Design review of a minibinder for UDP-2,3-diacylglucosamine hydrolase

The starting design is a 63-residue minibinder that sets three helices against a largely helical stretch of UDP-2,3-diacylglucosamine hydrolase. Every structure and binding outcome described here is computed rather than measured.

Target sequence: MQRFFIADIHLNDNEPVITTGFLAFIEKLPESCELYILGDLFDYWIGDDEYSSLHQKIAGALSDLSRRGINVFFIHGNRDFLIGQHFAEQCQMQILPELSLIDKKSSPLLVLHGDLLCTDDKSYQKFRRKMHNHWLQRLFLMLPMMIRRKIANKLRGESQQYNSRKSEKIMDVNQQAVSTMMQQFQAHTMIHGHTHKPAIHSFKINNIEVKRMVLGAWHDGINFIFQDSQGRFQLYLLSLNINELITTFDQSILNKA

Starting binder: SYDKDALRKIVRDSFKEVMAKEDDSMEALKRGFNLLMRRLYDNGFTKEQIEDFIVLEFSELLQ

Predicted starting complex, target first:
Amino acid sequence: MQRFFIADIHLNDNEPVITTGFLAFIEKLPESCELYILGDLFDYWIGDDEYSSLHQKIAGALSDLSRRGINVFFIHGNRDFLIGQHFAEQCQMQILPELSLIDKKSSPLLVLHGDLLCTDDKSYQKFRRKMHNHWLQRLFLMLPMMIRRKIANKLRGESQQYNSRKSEKIMDVNQQAVSTMMQQFQAHTMIHGHTHKPAIHSFKINNIEVKRMVLGAWHDGINFIFQDSQGRFQLYLLSLNINELITTFDQSILNKA
Amino acid sequence: SYDKDALRKIVRDSFKEVMAKEDDSMEALKRGFNLLMRRLYDNGFTKEQIEDFIVLEFSELLQ
């Protein structure tokens, strides 16, 4: 089973080059693979009932993957935590728990968005707990669309999103939180996004070698983690140049199928 | 030009009524919201006043 892991695409109407790169990436996926979207597919989400030509375009493209035998999995991020079952069905994708184990019986792989690990940011963790409050989510989703949009715009304005969110420093994960979580799930491999600091980190927990692999943001380029049929992982950091994507798949990924 | 304290009281009282019910389904919550809007209109608040108040209060709650 070949697997692809992406996160922090942050699709939005103002950056069509990211949309073009995402669609090209999906087109190059091999048949019968798995795609894991570890959150922040969209830059923001205020309900499955919001009409957007971008949302429909992405849903159609993701839905088309099922005809190629490709299974798509999604974990909520901090920007798109309100994506619900209606949109997931349009995409023919499965929403996973925010902490998910893959290959539980053999070599467990823990996947998550990553914001949960940023425990040094106390203000954000308080906000996160509110975002996951089921009553607050339902109350927000009951509001008329125009009111939801005004609330979202006010919150984004207060975090200075009107200027730019690119190249913003995001607090990194807390290393003790990482270690505690990997031990709790008995996982020696973890993949997450959120921090926009793509890298593979190797370290030891109780003399056992573990890996934490971090996905980058797509405003910095097309990036993903590939797991081959032998279970080996590789991080790819490409530009938004479609020719580089095509060459990489043809020479490095598809020749291994 | 409008009494924000009266508006807040109606909103708070309506939420307490909804939360006191055993039915927390989305249908029950939507009925509560519709009843709240009717009460606010009956008390002379405009759509704009209600919307501005809800946006401000919700934004403060999330921060």

Binder residues F15, M26, L29, F33, I54 and F58 cover a nonpolar patch around the target's L139, M142 and L143. The binder's third helix also runs past the target's K130, K150 and K154. Throughout, residues numbered above 63 are the target's. Each step modifies the working design, meaning the best variant so far.

The first step makes two swaps in the second helix, M to S at position 26 and K to Y at position 30. M26 lies against the target's R138 and M142, while K30 only grazes M142. Together the swaps are expected to hurt, and both are dropped. The variant has no reliably predicted placement on the target. Losing methionine's long nonpolar side chain may matter, but neither swap is tested alone.

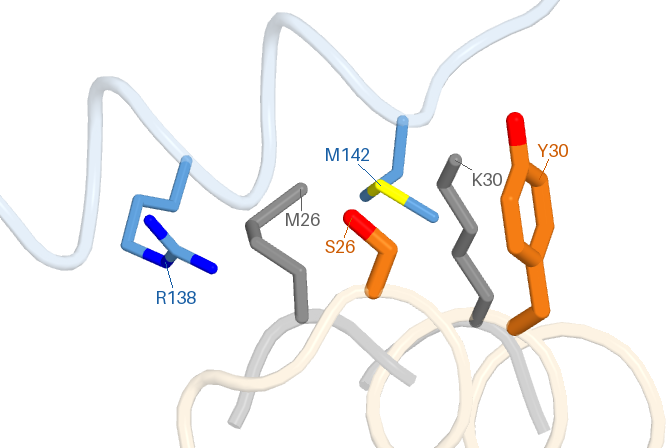
M to S at position 26 and K to Y at position 30 near R138 and M142, with old side chains gray, new ones orange and target residues blue. These views use one predicted model apiece and draw its polar contacts as dashes; only those that persist from model to model count as bonds in the text.

Next comes F to H at position 15, where the first helix rests a ring on the target's L139. This is expected to hurt, so F15 stays. Again the binder cannot be placed with confidence. A compact, polar ring may be a poor partner for leucine.

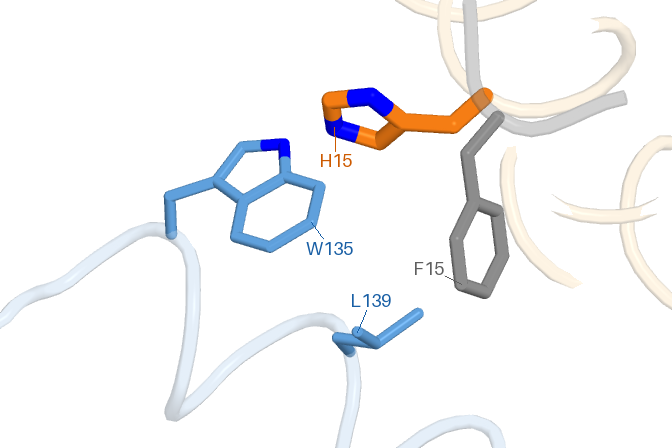
F to H at position 15, with target W135 and L139.

In the second helix, F33 meets the target's M142, L143 and P144. Swapping F to Y at position 33 is expected to help, and it enters the working design. Tyrosine keeps an aromatic ring against the same neighbors, so the contacts do not explain the gain.

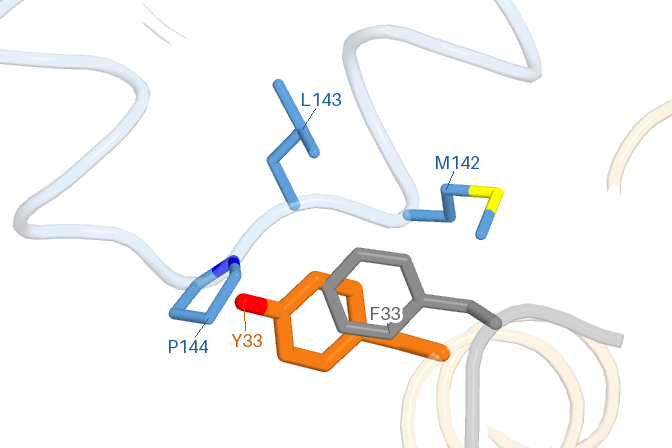
F to Y at position 33, with target M142, L143 and P144.

The following step pairs M to L at position 19 with S to L at position 59. M19 touches the target's W135 and R138, and S59 touches K154. The pair is expected to help, and both carry forward. L19 adds L139 to its partners, L59 adds L155, and the binder's V55 now reaches K154. Broader nonpolar contact is a plausible cause, though the credit cannot be divided.

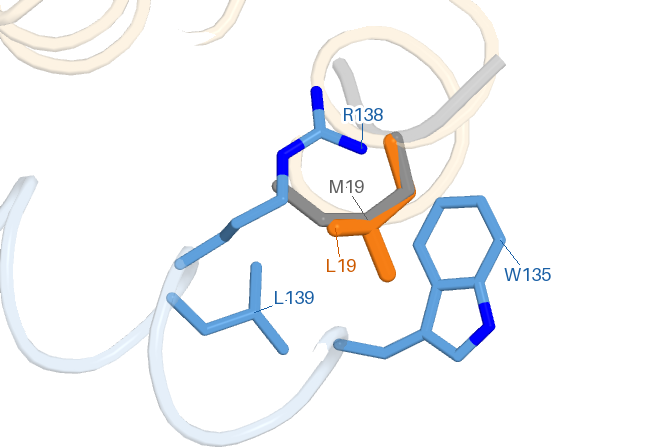
M to L at position 19, with target W135, R138 and L139.

L to I at position 29 alters a second-helix residue now seated against the target's L141 and M142. It is expected to hurt badly, and leucine is retained. Isoleucine holds only M142, the binder's F15 loses M142, and V18 and K21 lose their backbone hydrogen bonds with R138. Branching closer to the backbone probably fits poorly here and disturbs the neighboring first helix.

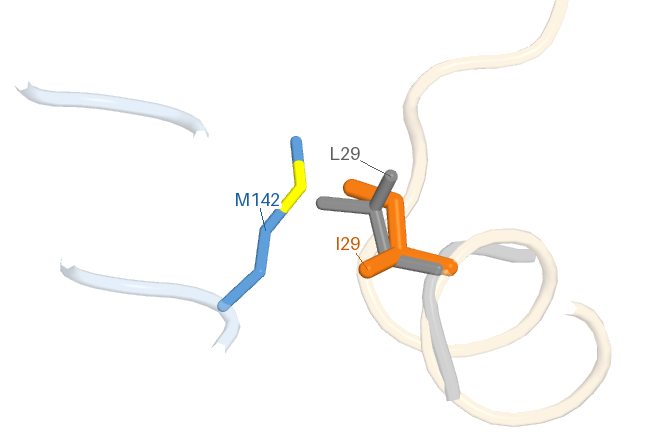
L to I at position 29 beside target M142, with the old binder laid onto the new pose.

The binder's K21, in the first helix, makes a backbone hydrogen bond with R138. K to F at position 21 is expected to make little difference and is not adopted. The bond persists, which suggests it does not depend on the lysine side chain.

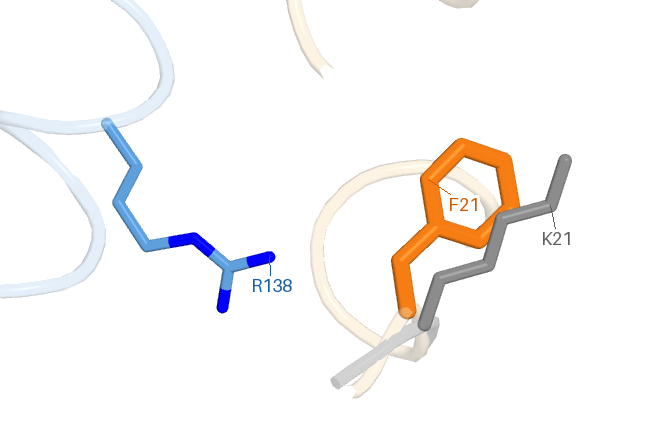
K to F at position 21, with target R138.

L to G at position 40 removes a second-helix side chain that has no lasting contact with the target. The swap is expected to help and joins the working design. Glycine makes no steady contact either, but Y33 and I54 both reach the target's I147, while V18 and K21 give up their bonds to R138 and L29 leaves L141. Glycine usually destabilizes helices, so the benefit may come from letting the binder settle differently.

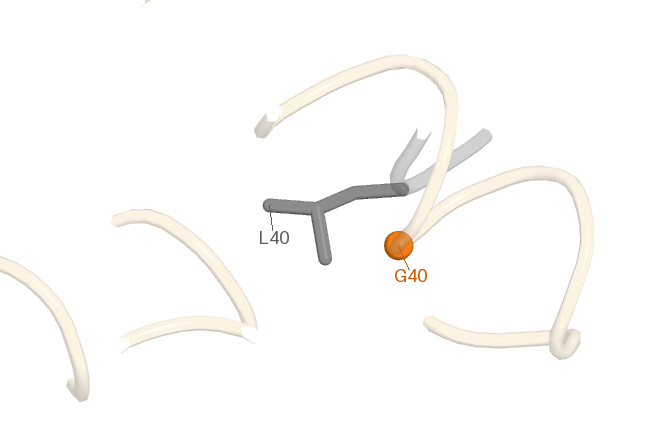
L to G at position 40, with no target residue close enough to draw.

On the third helix, L59 lies along the target's K154 and L155. With L to Y at position 59, predicted binding is about the same, and leucine remains. Tyrosine keeps both partners and adds E158. Gains elsewhere, including F58 against L143, may be offset by losses such as I54 from I147 and V55 from K154.

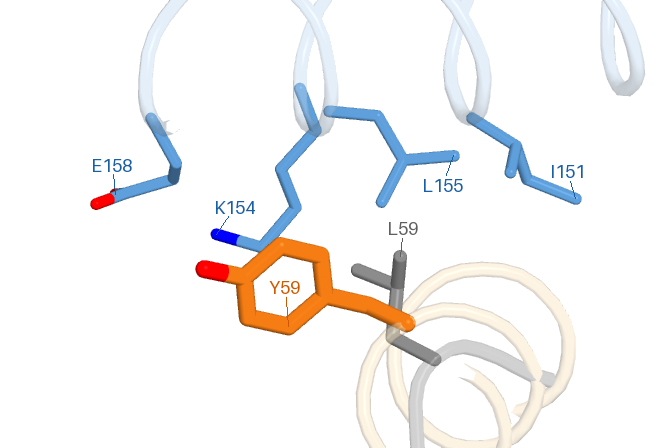
L to Y at position 59, with target I151, K154, L155 and E158.

L to W at position 19 enlarges a residue that contacts the target's W135 and L139. No real change is expected, so the working design keeps L19. Tryptophan touches only W135, and its broad ring perhaps makes up for losing L139.

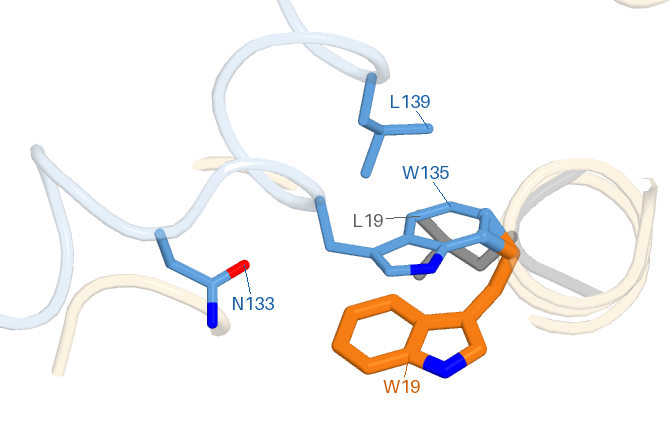
L to W at position 19, with target N133, W135 and L139.

The binder's Y33 now spans L143, P144 and I147. Y to V at position 33 is expected to hurt and is set aside. Valine reaches only L143, and although M26 gains M142, V18 loses L139 and M142 and L19 loses L139. A short side chain probably cannot cover the surface that a ring does.

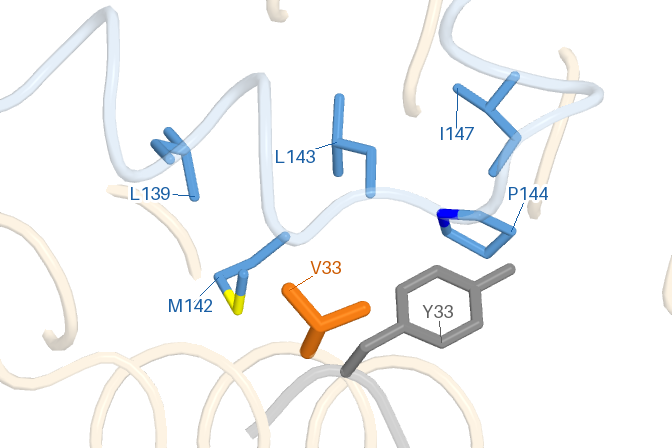
Y to V at position 33, with target L139, M142, L143, P144 and I147.

Y to F at position 33 takes just the hydroxyl from that same ring over L143, P144 and I147. The expected effect is neutral, and tyrosine stays. Phenylalanine holds those partners and adds M142. The ring seems to be what matters, since tyrosine's earlier advantage does not reappear in this background.

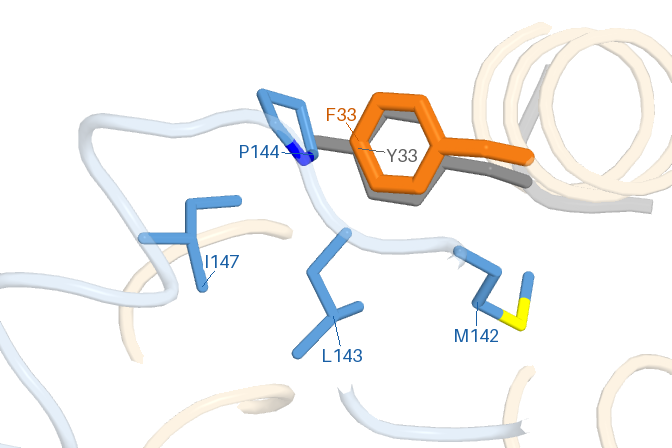
Y to F at position 33, with target M142, L143, P144 and I147.

Another step combines F to W at position 15 with L to E at position 62. F15 sits on the target's L139 and M142, and L62, at the end of the third helix, on M131 and L155. The combination is expected to hurt, and neither swap is kept. W15 retains its partners, whereas E62 trades its nonpolar contacts for a backbone hydrogen bond with K130. That loss is a likely cause, but tryptophan's bulk could also contribute.

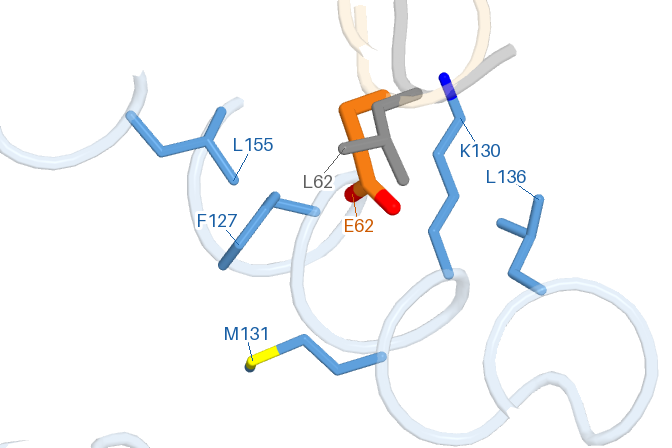
L to E at position 62, with target F127, K130, M131, L136 and L155.

V to L at position 55 comes with L to Q at position 61, both in the third helix. V55 nestles among the target's K150, I151 and K154, while L61 touches L136 and has a backbone hydrogen bond with K130. These swaps are expected to hurt and are discarded. L55 keeps only I151, and Q61 merely brushes K130 and L136. A poorer shape at 55, added polarity at 61, or both may loosen this helix's fit.

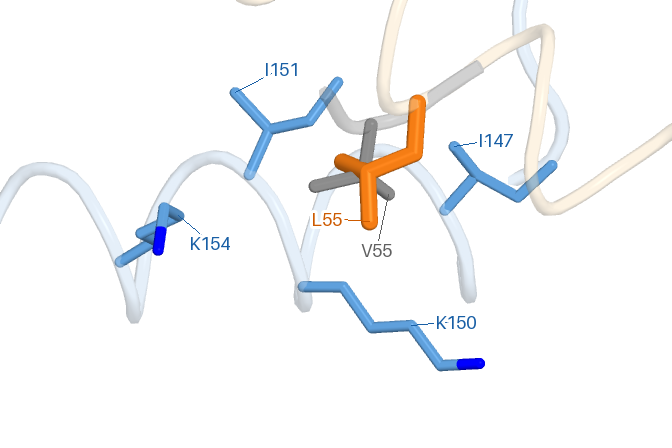
V to L at position 55, with target I147, K150, I151 and K154.

L to E at position 59 puts a charge where leucine meets the target's K154 and L155. It is expected neither to help nor to hurt, and L59 is retained. Glutamate loses L155 but forms a salt bridge with K154, apparently an even trade.

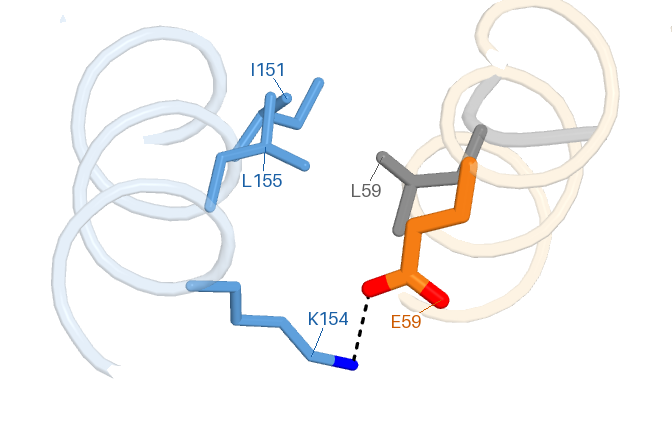
L to E at position 59, with target I151, K154 and L155.

F to H at position 15 returns, now in a design whose F15 covers both L139 and M142. Here it is expected to hurt severely, and it is rejected. Histidine touches the same residues, while V18 loses L139, I54 loses I147 and other contacts appear. These shifts hardly explain so large a drop, though burying histidine's polar nitrogens against nonpolar side chains might.

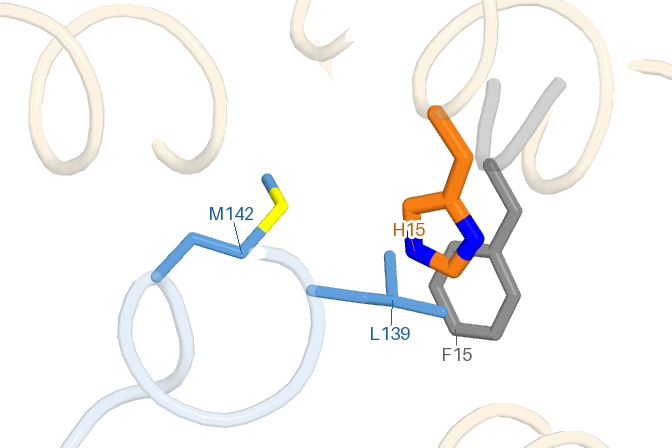
F to H at position 15, with target L139 and M142.

The binder's F53 lies in the third helix without any persistent target contact. F to V at position 53 is expected to help and is carried forward. Valine also stays off the target, and the only new contact is between L62 and the target's F127. A change in the binder's internal packing may be responsible.

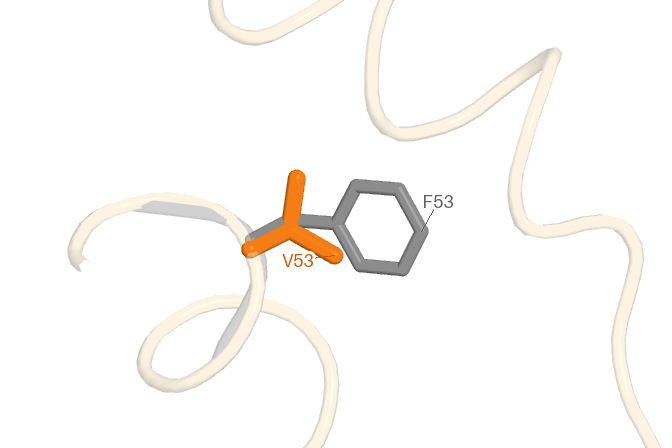
F to V at position 53, with no target residue near enough to show.

F to R at position 15 replaces the ring over L139 and M142 with a long, charged side chain. Predicted binding is essentially unchanged, and F15 stays. Arginine keeps L139 but not M142, which the binder's M26 picks up. Unlike histidine, it may lay a hydrocarbon stem on L139 while holding its polar end toward water.

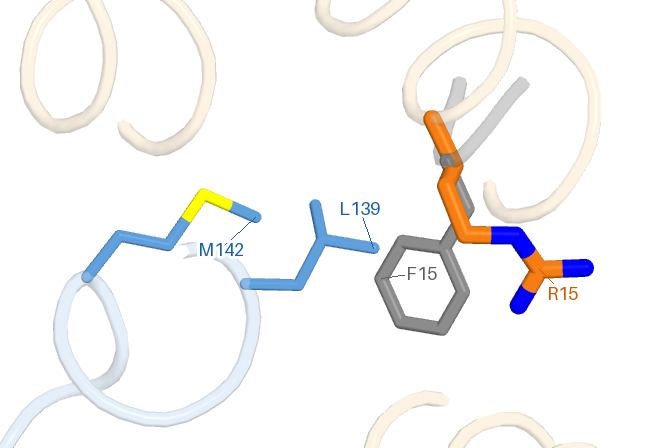
F to R at position 15, with target L139 and M142.

The best design overall carries L19, Y33, G40, V53 and L59. It is predicted to bind far better than the start, with a confidently modelled interface.

Final binder: SYDKDALRKIVRDSFKEVLAKEDDSMEALKRGYNLLMRRGYDNGFTKEQIEDVIVLEFLELLQ

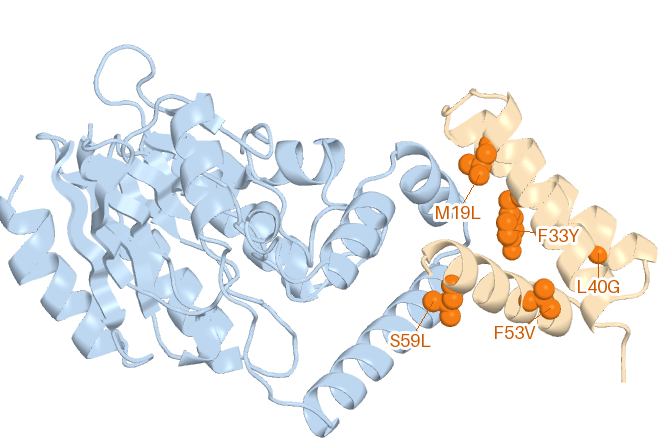
The final complex, with the target pale blue, the binder pale orange and side chains that differ from the start as orange spheres.

The predictions favor a binder that covers the target's nonpolar surface from W135 through L139, M142 and L143 to I147 and L155. They prefer leucine at binder position 29 and an aromatic ring at 33. Position 15 accepts phenylalanine or arginine, 19 leucine or tryptophan, and 59 leucine, tyrosine or glutamate. M26, V55, L61 and L62 are worth keeping, though the evidence comes from paired swaps, and I54 and F58 sit in the interface untested. Away from the contact surface, smaller residues are favored at 40 and 53. The swaps to avoid are histidine at 15, isoleucine at 29 and valine at 33, and, less certainly, polar residues at 26, 61 and 62.